# Side-chain swaps in a nanobody against a hemerythrin domain protein

The target was a hemerythrin domain-containing protein from Streptomycetaceae.

Target sequence: MPASSPIDLIDTLTEQHERIRELLAEVESTDDAARQDALDELGDLLVLHETGEGYLTAPDAGSSSAEAADLARRLTALDAAGPDFAAGFARFAADVRAHAEREEREEFPAARAAHSPDELHEMGNRLLKAERGTLSG

Starting nanobody, numbered sequentially rather than by an antibody scheme: QVQLVESGGGLVQAGGSLRLSCTASGRGLSFSDMAWFRQAPGKEREFLATVFVYVPYTYYMDSVKGRFTISRDKGKNTVYLQMDSLKPEDTAVYYCTATLIRDPGPVYWGQGTQVTVSS

The two are predicted to dock like this:
Amino acid sequence: MPASSPIDLIDTLTEQHERIRELLAEVESTDDAARQDALDELGDLLVLHETGEGYLTAPDAGSSSAEAADLARRLTALDAAGPDFAAGFARFAADVRAHAEREEREEFPAARAAHSPDELHEMGNRLLKAERGTLSG
Amino acid sequence: QVQLVESGGGLVQAGGSLRLSCTASGRGLSFSDMAWFRQAPGKEREFLATVFVYVPYTYYMDSVKGRFTISRDKGKNTVYLQMDSLKPEDTAVYYCTATLIRDPGPVYWGQGTQVTVSS
């Protein structure tokens, strides 16, 4: 097997935030089959993303991890065909963006201080295996 | 369901280059990884390279490392294989694969594209 490994967990989660932001924008800008495809991908990515957040053991990881799990559940509760979808999704998207911004500004730097580089790389490898394997679904 | 279509194969002189592409189509497409395989006449199918989508990672078999480059379009279901310094032993049918993020079961396969490298 080659010696290369995935980038560490924090860099991985940060890159996933970029894709999450793109998907949020795609859902907000379309109302056809492309919207449902973006919603499906967003749901899958949020589950993987929440899994990765759960590997972090910082003192307030429970509140951040619980918030990520709540966001993933809220997405599955939105009815894309319902009359209130746009308003419901807008509130959801604002909360996802706020969560991601807080992590990038505060929680990820704290996690880097709490974990060695080797630990973060191992967590990245662990998430890579979860990406290929079953997400709890 | 998922359909993969490869293109970019053809006839090329030894030392030349080709770029293969593969586009996945279908609904609900969230891939964990996309990969390239090849099969030469009379030989077993050979894995070449893979790229992961959400945890960034690429991997190459030693036989192609340094000569082949796998890449994908961000936000698109297209993967590429840039093949440089081609040799007659690279002659094969090249296949694209994709694995869905929520399904550790079947790997989806394209129909393949022929690459022929003449000496």

All structures and effects on binding described here were computed from predictions of the interface, and none was measured.

## CDR2 and the neighbouring loops

The first step changed the nanobody's phenylalanine 52 to valine. This CDR2 ring had rested against Leu128 and Arg132 of the target. Predicted binding became stronger, and the variant became the parent sequence, the best design so far and the basis for further swaps. Val52 kept both contacts and added target Glu131, although the nanobody's Ile101 lost touch with that residue. A compact, branched side chain probably fitted against this helix more easily than a large ring.

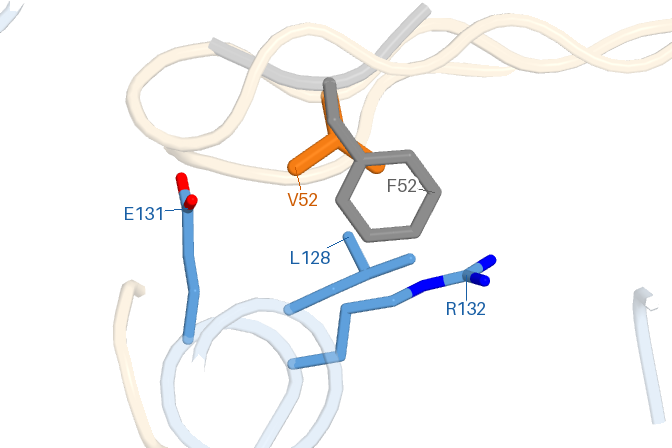
Phenylalanine 52 to valine beside target Leu128, Glu131 and Arg132, with the old side chain gray, the new one orange and target residues blue. Dashes in these pictures mark polar contacts in a single prediction; the text follows the consensus of the predictions, so the two can differ.

The next step combined valine 55 to tyrosine in CDR2 with aspartate 103 to phenylalanine in CDR3. Val55 had packed against target Thr12, Leu127 and Leu128 and made a backbone hydrogen bond to Glu131, while Asp103 only grazed Arg132 and Gly133. The pair gave much weaker predicted binding, and the nanobody could not be placed reliably. Tyrosine may have been too large for the space valine filled, but the two swaps could not be judged separately.

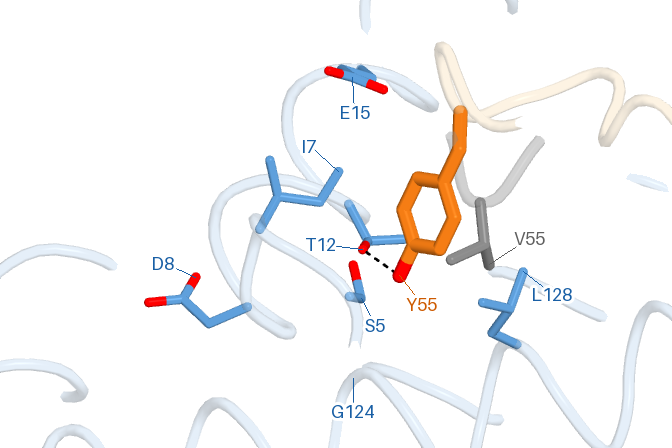
Valine 55 to tyrosine, with target residues including Ile7, Thr12, Glu15 and Leu128.

In CDR1, a swap of serine 30 to alanine removed a hydroxyl group. The serine had lain against target Asp44 and hydrogen-bonded to it. Binding was predicted to be weaker. Ala30 touched target Glu41 instead, and although the nanobody's Pro56 gained contact with Thr12, its Arg27 lost a salt bridge to Asp37. In this background, the new packing apparently did not repay the lost polar contacts.

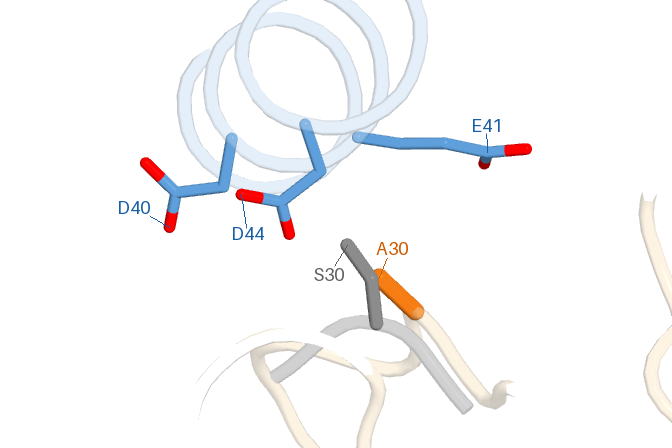
Serine 30 to alanine beside target Asp40, Glu41 and Asp44.

Changing proline 56 to aspartate altered a CDR2 residue that had leaned on Ile7, in the target's N-terminal loop. Predicted binding fell sharply, and no dependable pose emerged. Proline offers a nonpolar surface and restrains the backbone. Aspartate does neither, and its negative charge may also have been repelled by nearby target Glu15.

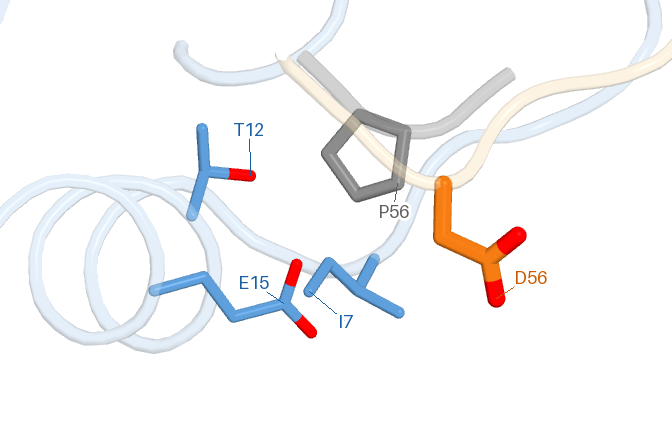
Proline 56 to aspartate, laid onto the parent's pose, with target Ile7, Thr12 and Glu15.

The following step paired serine 32 to isoleucine with proline 56 to lysine. Ser32, in CDR1, had packed against target Glu131 and hydrogen-bonded to it, and Pro56 had touched Ile7. This variant was predicted to bind much more weakly. Ile32 made no lasting contact, Lys56 lay against target Glu15, and the nanobody shifted. Its Tyr54 and Tyr57 picked up Arg19 and Pro6, respectively, but its Val52 left Glu131 and Arg132, and its Asp33 lost a salt bridge to Arg132. A loosened hold on that helix probably mattered, whichever swap caused it.

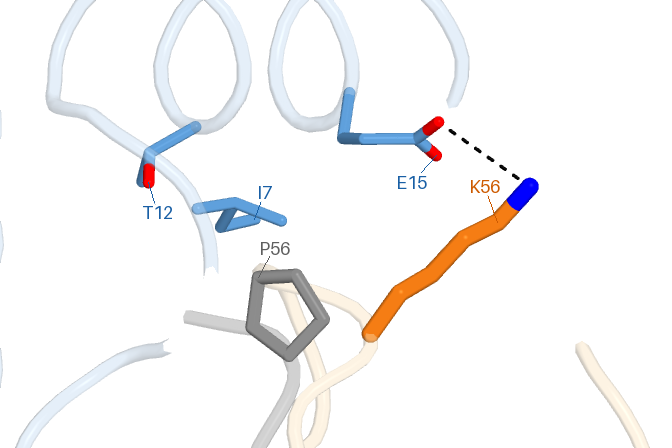
Proline 56 to lysine near target Ile7, Thr12 and Glu15.

## Around the target's Asp37 and Glu131

Another step changed glycine 28 to leucine in CDR1, where the glycine backbone had hydrogen-bonded to target Asp37. Predicted binding was essentially unchanged, and the parent sequence stayed in place. Leu28 packed against Asp37 instead of bonding to it, and the nanobody's Arg27 gained a salt bridge to target Asp40. The gains and the loss seem to have balanced.

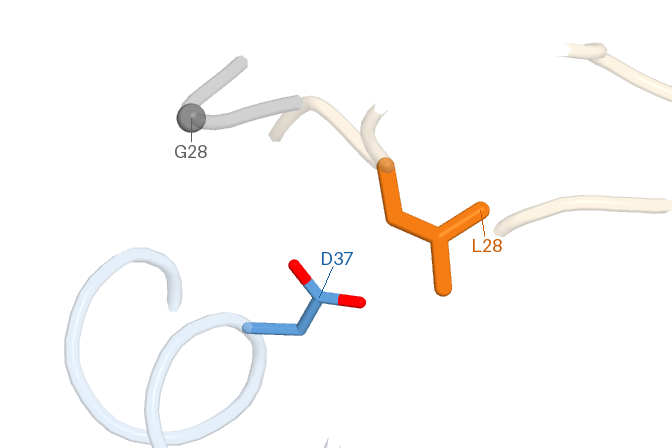
Glycine 28 to leucine beside target Asp37, with the old nanobody laid onto the new pose.

Serine 32 to asparagine was then tried together with valine 52 to glutamate. Both original residues had touched target Glu131, the serine through a hydrogen bond, and the valine had also contacted Leu128 and Arg132. Much weaker predicted binding followed. Asn32 kept the hydrogen bond, and Glu52 formed a salt bridge with Arg132 but sat close to the like charge of Glu131. Elsewhere in the nanobody, Asp33 lost its own bridge to Arg132 and Ser30 let go of Asp44, while Val55 gained packing on Glu131 and Arg102 a bridge to Asp40. Glu52 may simply have taken Asp33's partner at the price of repulsion, although the asparagine could also have contributed.

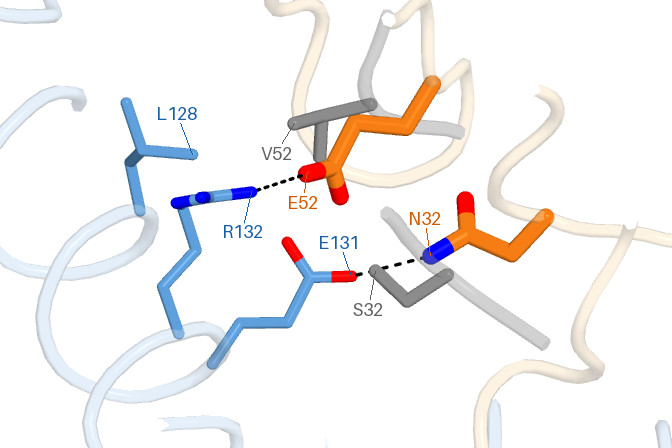
Valine 52 to glutamate and serine 32 to asparagine, with target Leu128, Glu131 and Arg132.

In CDR3, isoleucine 101 to leucine moved the branch point of a side chain that had rested on target Asp44. The swap made little difference to predicted binding and was not kept. Leu101 still touched Asp44 and also reached Glu131. Two nonpolar residues of equal size apparently served about equally well in this background.

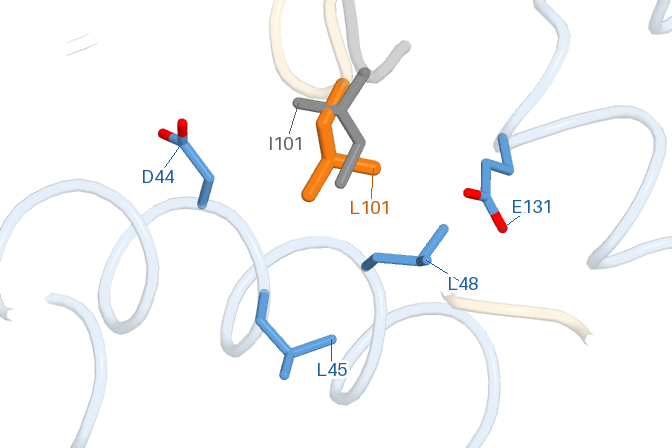
Isoleucine 101 to leucine among target Asp44, Leu45, Leu48 and Glu131.

With serine 32 to arginine, a long, positive side chain replaced the small one that had hydrogen-bonded to target Glu131. The prediction was for far weaker binding, with no trustworthy pose. Opposite charges attract only usefully when the side chains fit, and target Arg132 lay nearby as well. Isoleucine, asparagine and arginine are all larger than serine, so a shortage of room could explain every result at this position, though only arginine was tested alone.

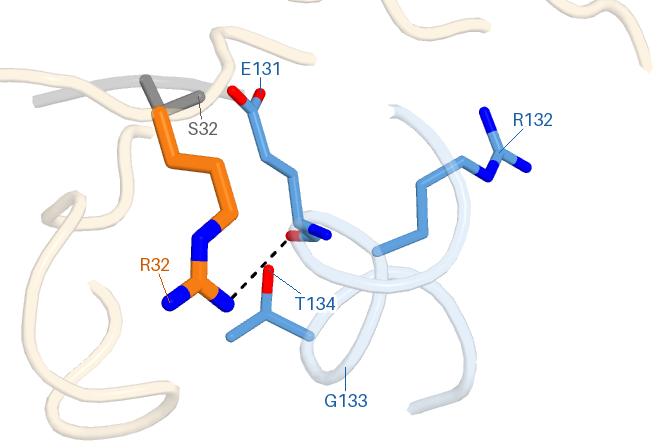
Serine 32 to arginine near target Glu131, Arg132, Gly133 and Thr134.

The next step joined tyrosine 54 to valine with isoleucine 101 to glutamine. Tyr54, in CDR2, had packed against target Glu41, Leu45, Leu48 and Glu131, hydrogen-bonded to Glu41, and made backbone hydrogen bonds to Gln16 and Glu131. Ile101 had touched Asp44. Predicted binding dropped steeply, and the model found no convincing placement. Valine has neither the reach nor the hydroxyl of tyrosine, so a lost anchor was a plausible cause, but the polar glutamine could not be excluded.

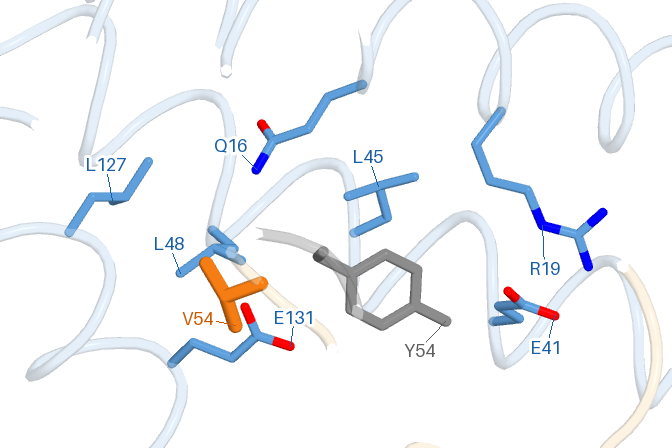
Tyrosine 54 to valine, laid onto the parent's pose, with target residues including Gln16, Glu41, Leu45, Leu48 and Glu131.

## Position 30 and the CDR2 turn

A swap of serine 30 to tyrosine put a ring where the small side chain had hydrogen-bonded to target Asp44. Predicted binding weakened. Tyr30 kept a hydrogen bond to Asp44 and packed against Asp40 and Glu41, but the pose moved and the nanobody's Tyr54 lost contact with target Leu48. Making room for the ring probably cost more than its added contacts were worth.

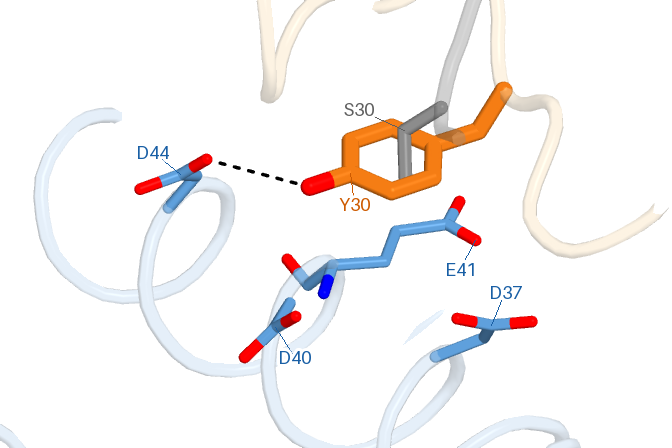
Serine 30 to tyrosine near target Asp37, Asp40, Glu41 and Asp44, with the old nanobody laid onto the new pose.

Changing valine 55 to proline affected the residue that had nestled against target Thr12, Leu127 and Leu128, with its backbone bonded to Glu131. Binding was computed to be much weaker, and the pose became uncertain. Proline cannot donate a backbone hydrogen bond, and placing it next to Pro56 may have distorted the turn. Together with the tyrosine variant, this suggested a site sensitive to shape as well as to nonpolar character.

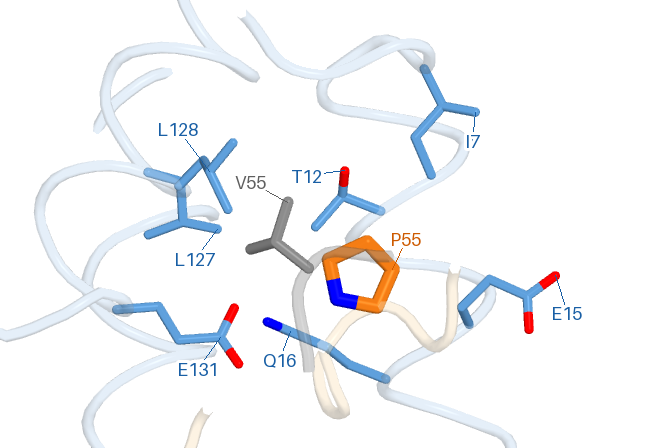
Valine 55 to proline, with target residues including Thr12, Leu127, Leu128 and Glu131.

Next came proline 56 to asparagine, again at the contact with target Ile7. The result was weaker predicted binding, though the decline was smaller than with aspartate. Asn56 hydrogen-bonded to target Glu15 and no longer touched Ile7. A neutral amide can donate a hydrogen bond to a carboxylate that would repel aspartate, which may explain the difference. Neither it nor lysine preserved the Ile7 contact, and proline's packing and stiffness seemed the more valuable features.

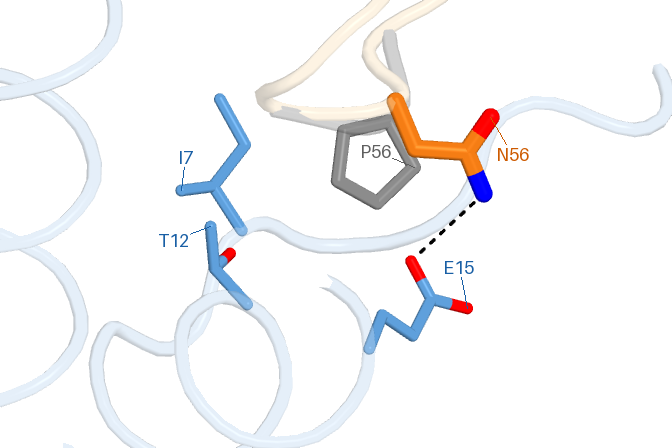
Proline 56 to asparagine near target Ile7, Thr12 and Glu15.

## CDR3 and the Asp44 patch

One step combined isoleucine 101 to aspartate with aspartate 103 to asparagine. Ile101 had lain on target Asp44, and Asp103 had only brushed Arg132 and Gly133. Predicted binding was far weaker, without a credible pose. A carboxylate placed near target Asp44 and Glu131 would probably be repelled, but the charge removed at position 103 might also have mattered.

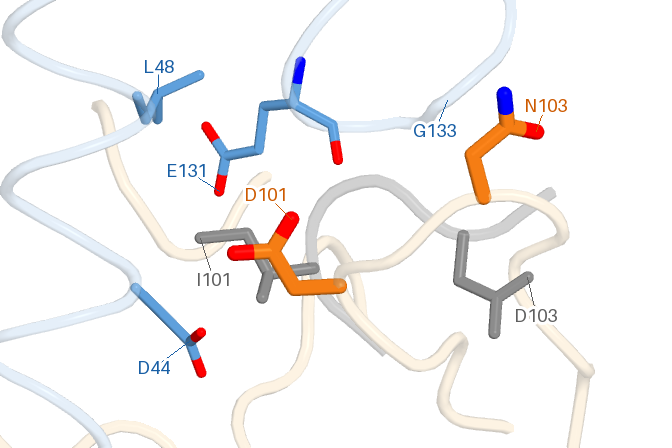
Isoleucine 101 to aspartate and aspartate 103 to asparagine, laid onto the parent's pose, with target Asp44, Leu48, Glu131 and Gly133.

Two earlier swaps were then combined, serine 30 to alanine and isoleucine 101 to leucine. Both original residues had touched target Asp44, and the serine had hydrogen-bonded to it. Together the swaps strengthened predicted binding, and this variant became the parent sequence. Ala30 packed against target Glu41, and Leu101 against Asp44 and now Leu45. The nanobody's Pro104 gained contact with Arg132, while its Tyr54 lost Leu48. In the same background, alanine alone had weakened predicted binding and leucine alone had left it level, so the gain belonged to the pair. The smaller residue at position 30 may have let the leucine settle against Leu45.

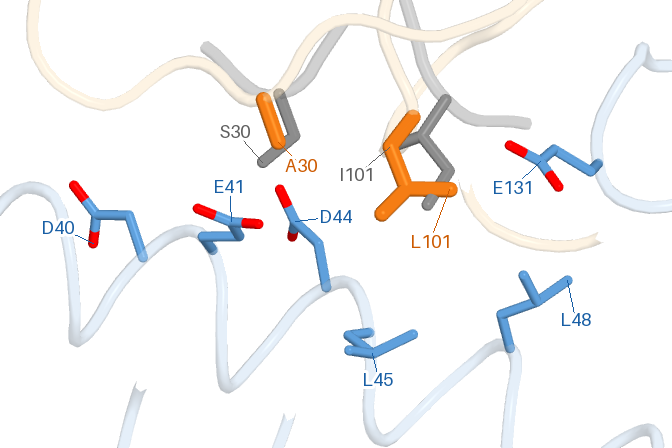
Isoleucine 101 to leucine and serine 30 to alanine, with target residues including Glu41, Asp44 and Leu45.

A further step changed valine 107 to lysine, at a CDR3 position that had made no persistent contact with the target. Predicted binding grew stronger, and the swap was kept. Lys107 made no persistent contact either, and the nanobody's Tyr54 lost its packing against target Glu41 while keeping the hydrogen bond. The contacts did not explain the gain.

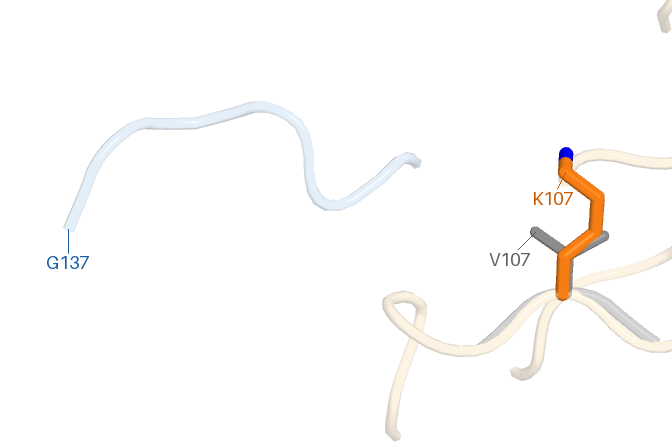
Valine 107 to lysine, shown with target Gly137.

## What the target wants from a binder

The best design carried phenylalanine 52 to valine, serine 30 to alanine, isoleucine 101 to leucine and valine 107 to lysine. Its interface was modelled with confidence, and its predicted binding was much stronger than that of the starting nanobody.

Final sequence: QVQLVESGGGLVQAGGSLRLSCTASGRGLAFSDMAWFRQAPGKEREFLATVVVYVPYTYYMDSVKGRFTISRDKGKNTVYLQMDSLKPEDTAVYYCTATLLRDPGPKYWGQGTQVTVSS

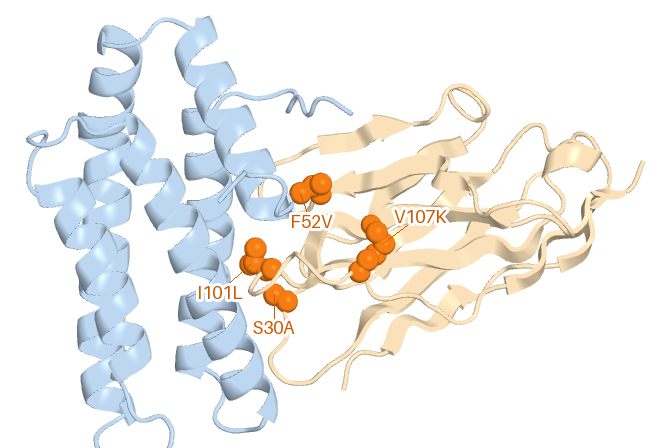
The whole final complex, with the target pale blue, the nanobody pale orange and the side chains that differ from the start as orange spheres.

The predictions favored a closely fitted CDR2. Compact valines at positions 52 and 55 covered the target helix around Leu128, and Tyr54 reached Leu45 and hydrogen-bonded to Glu41. Pro56 lay against target Ile7, with Tyr57 on the adjoining N-terminal loop.

Around that core, they favored a small hydrogen-bonding serine at position 32, facing target Glu131, and a nonpolar residue at position 101, best as leucine paired with Ala30. The nanobody's Arg27, Asp33 and Arg102 formed salt bridges with target Asp37, Arg132 and Asp44, respectively, although none was tested by a swap. Position 28 tolerated leucine, and lysine was preferred to valine at position 107 without an evident contact.

The predictions disfavored bulky residues at positions 30 and 32, proline at position 55 and polar replacements for Pro56. From combined swaps, they argued more tentatively against enlarging Val55, shrinking Tyr54, or placing acidic residues at positions 52 and 101, near the target's own carboxylates.